Client: The target is a nucleotidyltransferase domain protein from Sporomusaceae.

Target sequence: MAMDLLKAKDNEHVALAELKKRVQEKTAVAKVVVFGSVARGEATEDSDLDVLILTEEQISYSEETSIFDIAFFVNLEYDTNISVVVVPKEKWESPVWSLLPLHQAIAREGIAV

Starting minibinder: MELLRRTAKREDEGLSRKFSKERRKVRKRYGDKSPAYLRKVEEFRELYRKFRTIRAFYLFYLKN

The two are predicted to dock like this:
């Protein structure tokens, strides 16, 4: 895990590890990437901890909802403001998605955890 | 162009503060089993899901 490169609060480091663990219990995870202001070292007290979760396969609506629920309860347990974006790896790597501004921002600044 | 981006940023930051405040309020009773508390947690969870779905759209299409 590249936690040492990530300038995040102590509770955020613990919450990320727990989020990854619980999501992996629900589905095969290809990659977990922190992006946004925390990844850039520009976070303020009220900044979200922005997380991209790449899944190995397409997931159902129910599976996606479970991942959002995991993030919600991790936030309650650890007093964090994790915001997840869930994308299947094949879709993320497609030409259309590679053109999106968010894709380029994560390629530039994302930190794998 | 720049005005739209500044406005979207301001709204996103305001929502983040609102969720942080509500989360901390809900957290004070974490572990409570009363029906009233559990209903409150469920309402907040539903709001969180709706907001995070909308935020993903903002991140992909409007921010940057």
């Amino acid at each position: 895990m590249a936690m040492d490169l990530l300038k995040a609060k102590d509770n955020e480091h613990v919450a990320l590890a727990e989020l990854k663990k619980r999501v992996q219990e629900k589905t095969a995870v290809a990659k977990v990437v922190v992006f946004g202001s925390v990844a850039r070292g520009e976070a303020t007290e009220d900044s979200d901890l922005d997380v991209l979760i790449l899944t190995e396969e397409q997931i159902s609506y129910s599976e996606e909802t479970s991942i959002f629920d995991i993030a919600f309860f991790v936030n309650l347990e650890y007093d964090t403001n994790i915001s997840v974006v869930v994308v299947p790896k094949e879709k993320w790597e497609s030409p259309v998605w590679s053109l999106l501004p968010l894709h380029q921002a994560i390629a530039r600044e994302g930190i794998a955890v | 162009m720049e005005l739209l981006r500044r406005t979207a940023k301001r709204e996103d930051e305001g929502l983040s503060r609102k969720f942080s405040k509500e989360r901390r309020k809900v957290r004070k009773r974490y572990g409570d089993k009363s029906p009233a508390y559990l209903r409150k947690v469920e309402e907040f969870r539903e709001l969180y899901r709706k907001f995070r779905t909308i935020r993903a759209f903002y991140l992909f299409y409007l921010k940057n």

Consultant: Every structure and outcome here is a computed prediction, with no experiment to confirm it.

Client: The first trial gives the binder valine in place of Phe44, lysine in place of Arg49 and isoleucine in place of Phe60. What happens?

Consultant: In the binder's second helix, Phe44 touches target Phe72, Arg49 meets target Thr65 and Asp69, and Phe60 lies against a hydrophobic patch. The variant ranks far higher and becomes the parent, the design to build on. Val44 keeps Phe72, Lys49 has no steady partner, and Ile60 touches target Val85 and Trp97. Smaller hydrophobic side chains may fit better, but no single change can take the credit.

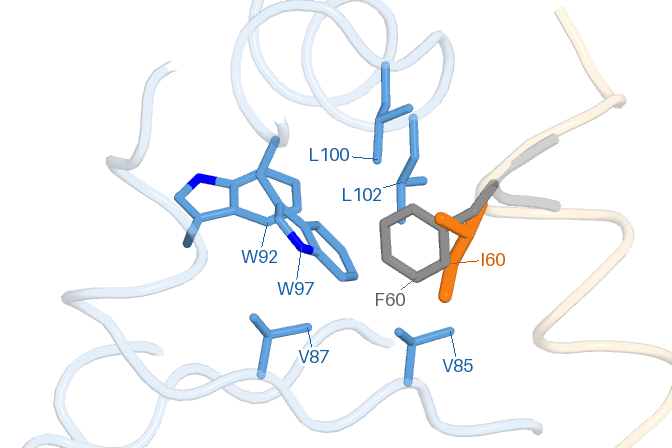
Isoleucine (orange) in place of binder Phe60 (gray), with target residues including Val85, Trp97 and Leu102 in blue. These views use one predicted model apiece and draw its polar contacts as dashes; the text follows the consensus of the predictions, so the two can differ.

Client: What about tyrosine in place of Arg23, valine in place of Tyr48 and leucine in place of Tyr61?

Consultant: Binder Arg23 forms a salt bridge with target Asp79, Tyr48 hydrogen-bonds to the target's Ile82 backbone, and Tyr61 touches target Leu100. This ranks far lower. The binder cannot be placed reliably, so contacts cannot apportion the blame.

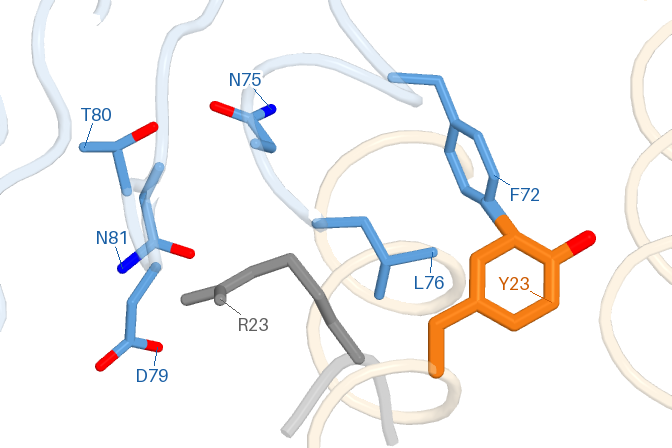
Tyrosine in place of binder Arg23, with target Asn75, Asp79 and Asn81.

Client: And isoleucine in place of Tyr30?

Consultant: This binder loop residue rests on target Leu76 and Glu77, hydrogen-bonding to the latter. The change ranks higher and is carried forward. Isoleucine touches both without that bond, which suggests the bond is dispensable.

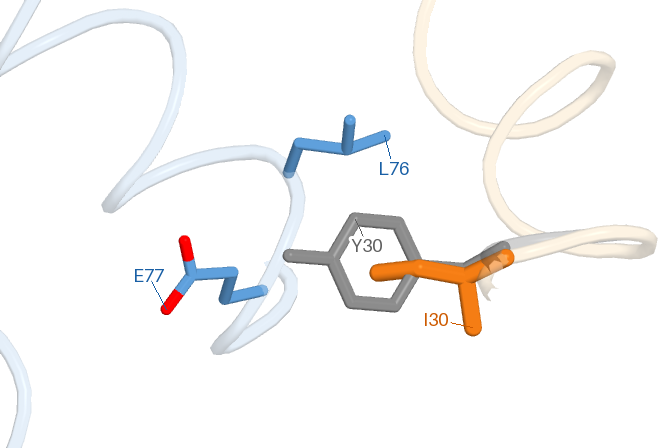
Isoleucine in place of binder Tyr30, with target Leu76 and Glu77.

Client: How does histidine in place of Val26 fare?

Consultant: Val26, in the binder's first helix, only grazes target Leu76. Histidine ranks far lower. Its contact is just as faint, so the contacts leave the drop unexplained.

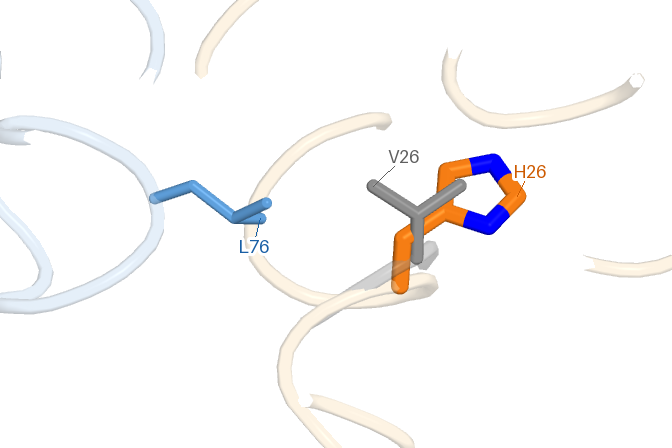
Histidine in place of binder Val26, with target Leu76.

Client: What does isoleucine in place of Arg52 do?

Consultant: From the binder's second helix, Arg52 pairs with target Glu64, hydrogen-bonds to Thr65 and touches Phe68. Isoleucine ranks higher, giving a new parent. It sits against target Phe68 and Ser83, while binder Phe19, Ser20 and Val26 gain contacts. A compact nonpolar group probably suits the Phe68 ring better than a long charged one.

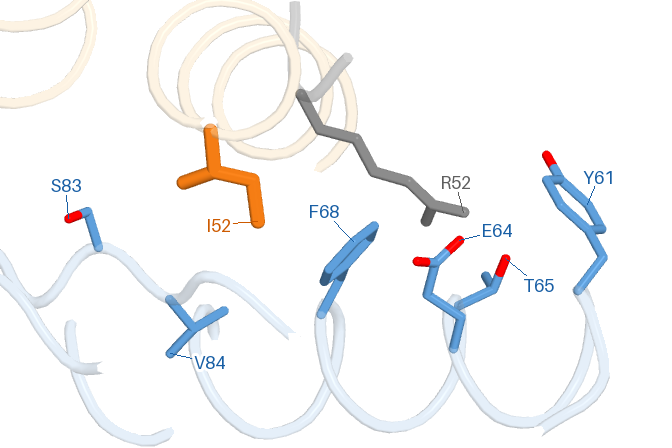
Isoleucine in place of binder Arg52, with target Glu64, Thr65, Phe68 and Ser83.

Client: And isoleucine in place of Arg27?

Consultant: In the binder's first helix, Arg27 pairs with target Asp79 and hydrogen-bonds to the backbone of Leu76 and Glu77. The ranking hardly moves, and the parent stays. Isoleucine leans on target Leu76 and Asp79, perhaps offsetting the lost polar bonds.

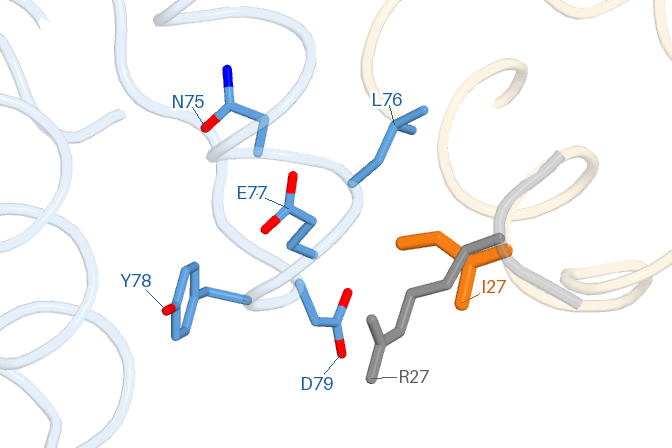
Isoleucine in place of binder Arg27, with target Leu76, Glu77 and Asp79.

Client: What about asparagine in place of Arg55?

Consultant: Arg55, in the binder's second helix, forms salt bridges with target Asp48 and Asp50. The variant ranks level with the parent and is not kept. Asparagine hydrogen-bonds to target Ser83 instead, so those charge pairs appear replaceable.

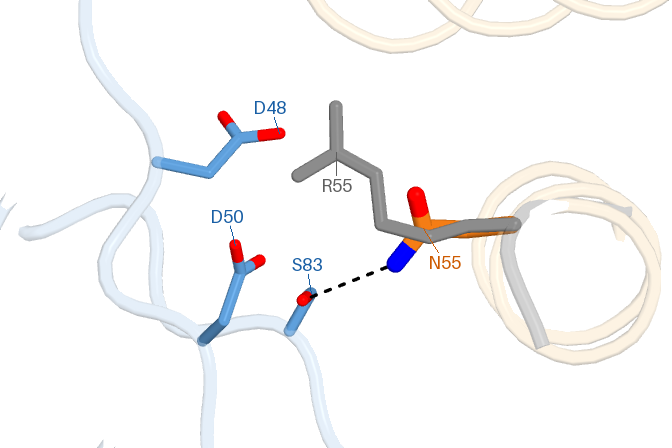
Asparagine in place of binder Arg55, with target Asp48, Asp50 and Ser83.

Client: How about glutamine in place of Tyr48?

Consultant: The binder's tyrosine lies against target Ala71 and Phe72 while bonding to the Ile82 backbone. Glutamine ranks lower. It retains only Phe72, and binder Arg23 loses its salt bridge to target Asp79. Glutamine probably lacks the reach and flat surface to do both of tyrosine's jobs.

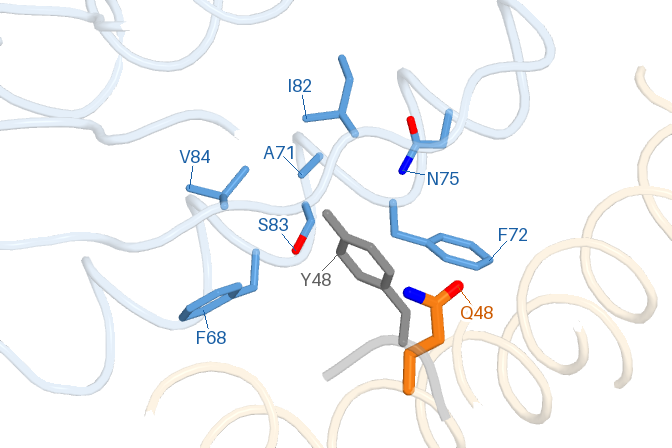
Glutamine in place of binder Tyr48, with target Ala71, Phe72 and Ile82.

Client: What comes of leucine in place of Ile52?

Consultant: Binder Ile52 touches target Phe68 and Ser83. Leucine ranks about the same, so isoleucine stays. It meets the same partners, suggesting that the branching pattern matters little.

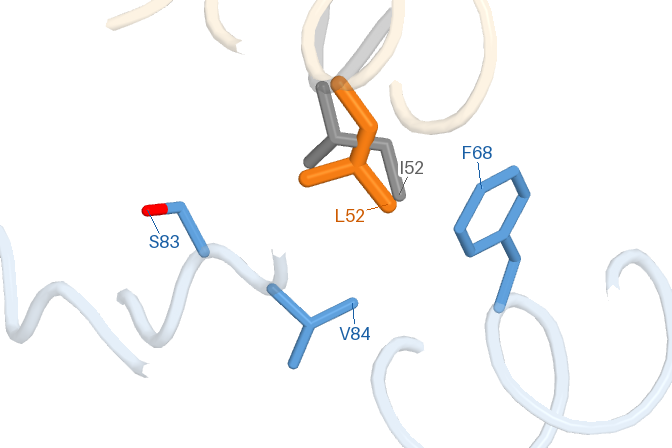
Leucine in place of binder Ile52, with target Phe68 and Ser83.

Client: And valine in place of Ile52?

Consultant: This shortens the binder side chain facing target Phe68 and Ser83. The rank is essentially unchanged, and the parent stands. Valine still reaches both, so a slightly smaller group seems sufficient.

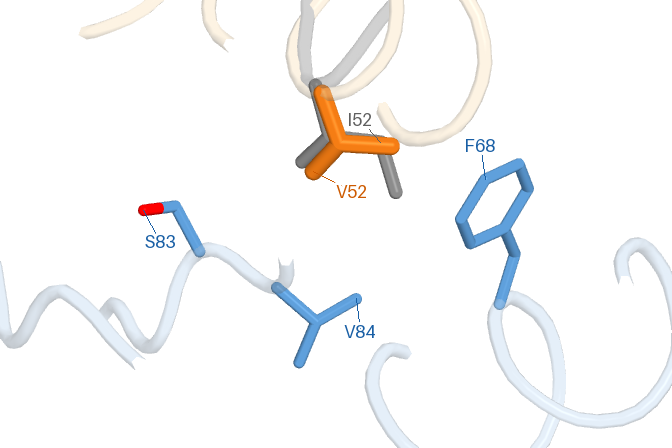
Valine in place of binder Ile52, with target Phe68 and Ser83.

Client: What about histidine in place of Arg27?

Consultant: Binder Arg27 engages target Asp79 and the backbone of Leu76 and Glu77. Histidine ranks alongside the parent without replacing it. It keeps the Leu76 hydrogen bond and touches Asp79. Taken with isoleucine, this suggests the position does not need a salt bridge.

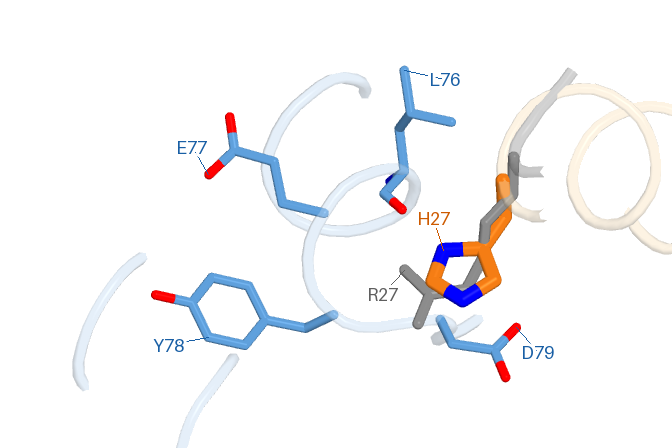
Histidine in place of binder Arg27, with target Leu76, Glu77 and Asp79.

Client: Suppose we combine alanine in place of Val44, lysine in place of Arg45 and valine in place of Ile60?

Consultant: Binder Val44 touches target Phe72, Arg45 meets target Asp69, Phe72 and Phe73, and Ile60 contacts target Val85, Trp97 and Leu102. The trio ranks about the same and is not adopted. Ala44 keeps Phe72, Lys45 keeps Phe72 and the Asp69 salt bridge, and Val60 keeps Trp97 and Leu102. Preserving each side chain's character may be enough.

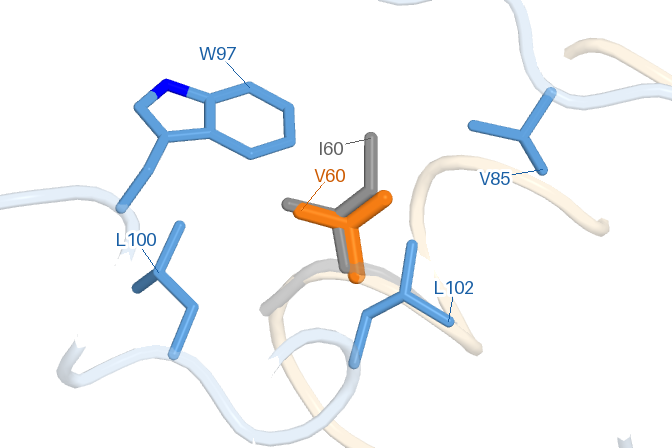
Valine in place of binder Ile60, with target Val85, Trp97 and Leu102.

Client: How does threonine in place of Tyr48 compare?

Consultant: Binder Tyr48 spans target Ala71, Phe72 and the Ile82 backbone. With threonine, the design ranks far lower. Only the Phe72 contact survives, and binder Arg23 again loses target Asp79. As with glutamine, the side chain is probably too small to link the target's helix and strand.

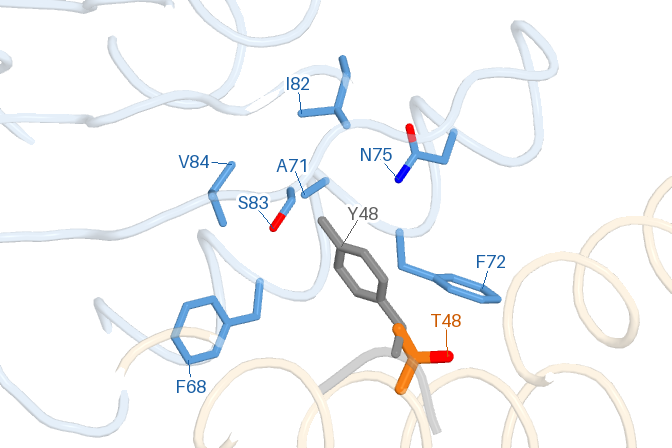
Threonine in place of binder Tyr48, with target Ala71, Phe72 and Ile82.

Client: And arginine in place of Ile30?

Consultant: In the parent's loop, Ile30 rests on target Leu76. There is no real shift in rank, so isoleucine remains. Arginine merely brushes target Leu76 and Glu77, so close nonpolar contact may not explain isoleucine's earlier advantage over tyrosine.

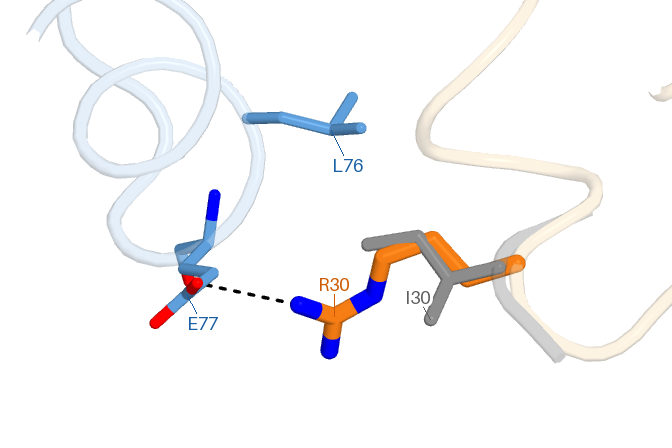
Arginine in place of binder Ile30, with target Leu76 and Glu77.

Client: What happens with glutamate in place of Arg23?

Consultant: From the binder's first helix, Arg23 lies along target Asn75 and Leu76, pairs with Asp79, and hydrogen-bonds to Asn81 and the Thr80 backbone. Glutamate ranks lower. It touches only target Leu76, and binder Ser16 and Ser20 lose their hydrogen bonds. An acid cannot donate arginine's hydrogen bonds and is probably repelled by Asp79.

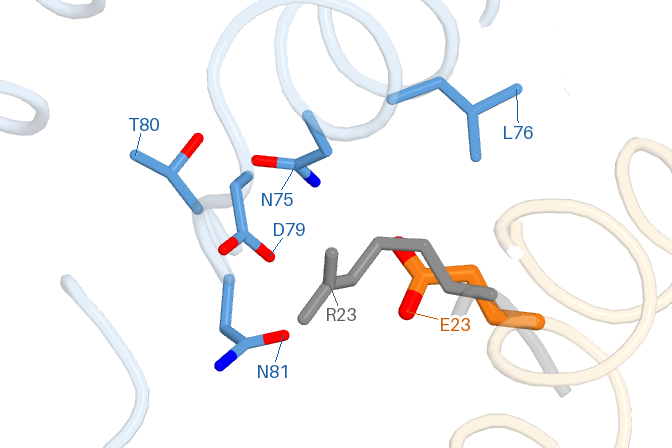
Glutamate in place of binder Arg23, with target Leu76, Asp79, Thr80 and Asn81.

Client: What about serine in place of Arg23, phenylalanine in place of Ile52 and methionine in place of Leu62?

Consultant: Binder Arg23 holds the target loop around Asp79, Ile52 meets target Phe68 and Ser83, and Leu62 skims target Pro101. The combination ranks far lower. Ser23 finds no lasting partner, Phe52 keeps only Ser83, and Met62 stays marginal. Losing the arginine's network plausibly hurts, though the other changes may contribute.

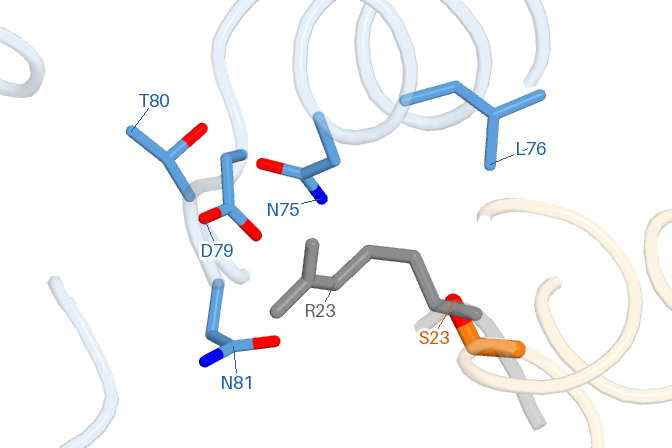
Serine in place of binder Arg23, with target Asp79, Thr80 and Asn81.

Client: Which design ranks highest overall?

Consultant: The parent from the fifth trial, carrying Ile30, Val44, Lys49, Ile52 and Ile60. It ranks far higher than the start, and its interface is predicted with confidence.

Its sequence: MELLRRTAKREDEGLSRKFSKERRKVRKRIGDKSPAYLRKVEEVRELYKKFITIRAFYLIYLKN

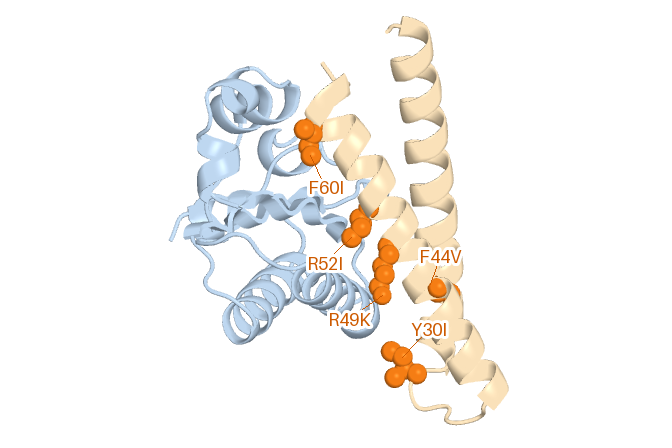
The final complex, with the target pale blue, the binder pale orange and side chains that differ from the start as orange spheres.

Client: So what does this target want from a binder?

Consultant: The predictions favor arginine at binder position 23, bonding to the target loop from Asp79 to Asn81, and tyrosine at 48, linking target Phe72 with the Ile82 backbone. They also favor a compact aliphatic residue at 52 against target Phe68, whether isoleucine, leucine or valine. Modest hydrophobic groups appear to suit binder 44, by target Phe72, and binder 60, by target Trp97, although these change only in combinations.

Binder positions 27 and 55 tolerate losing their salt bridges, and 30 does about as well with arginine as with isoleucine. The changes the predictions advise against in the binder are an acid at 23, histidine at 26, and shorter polar replacements for Tyr48.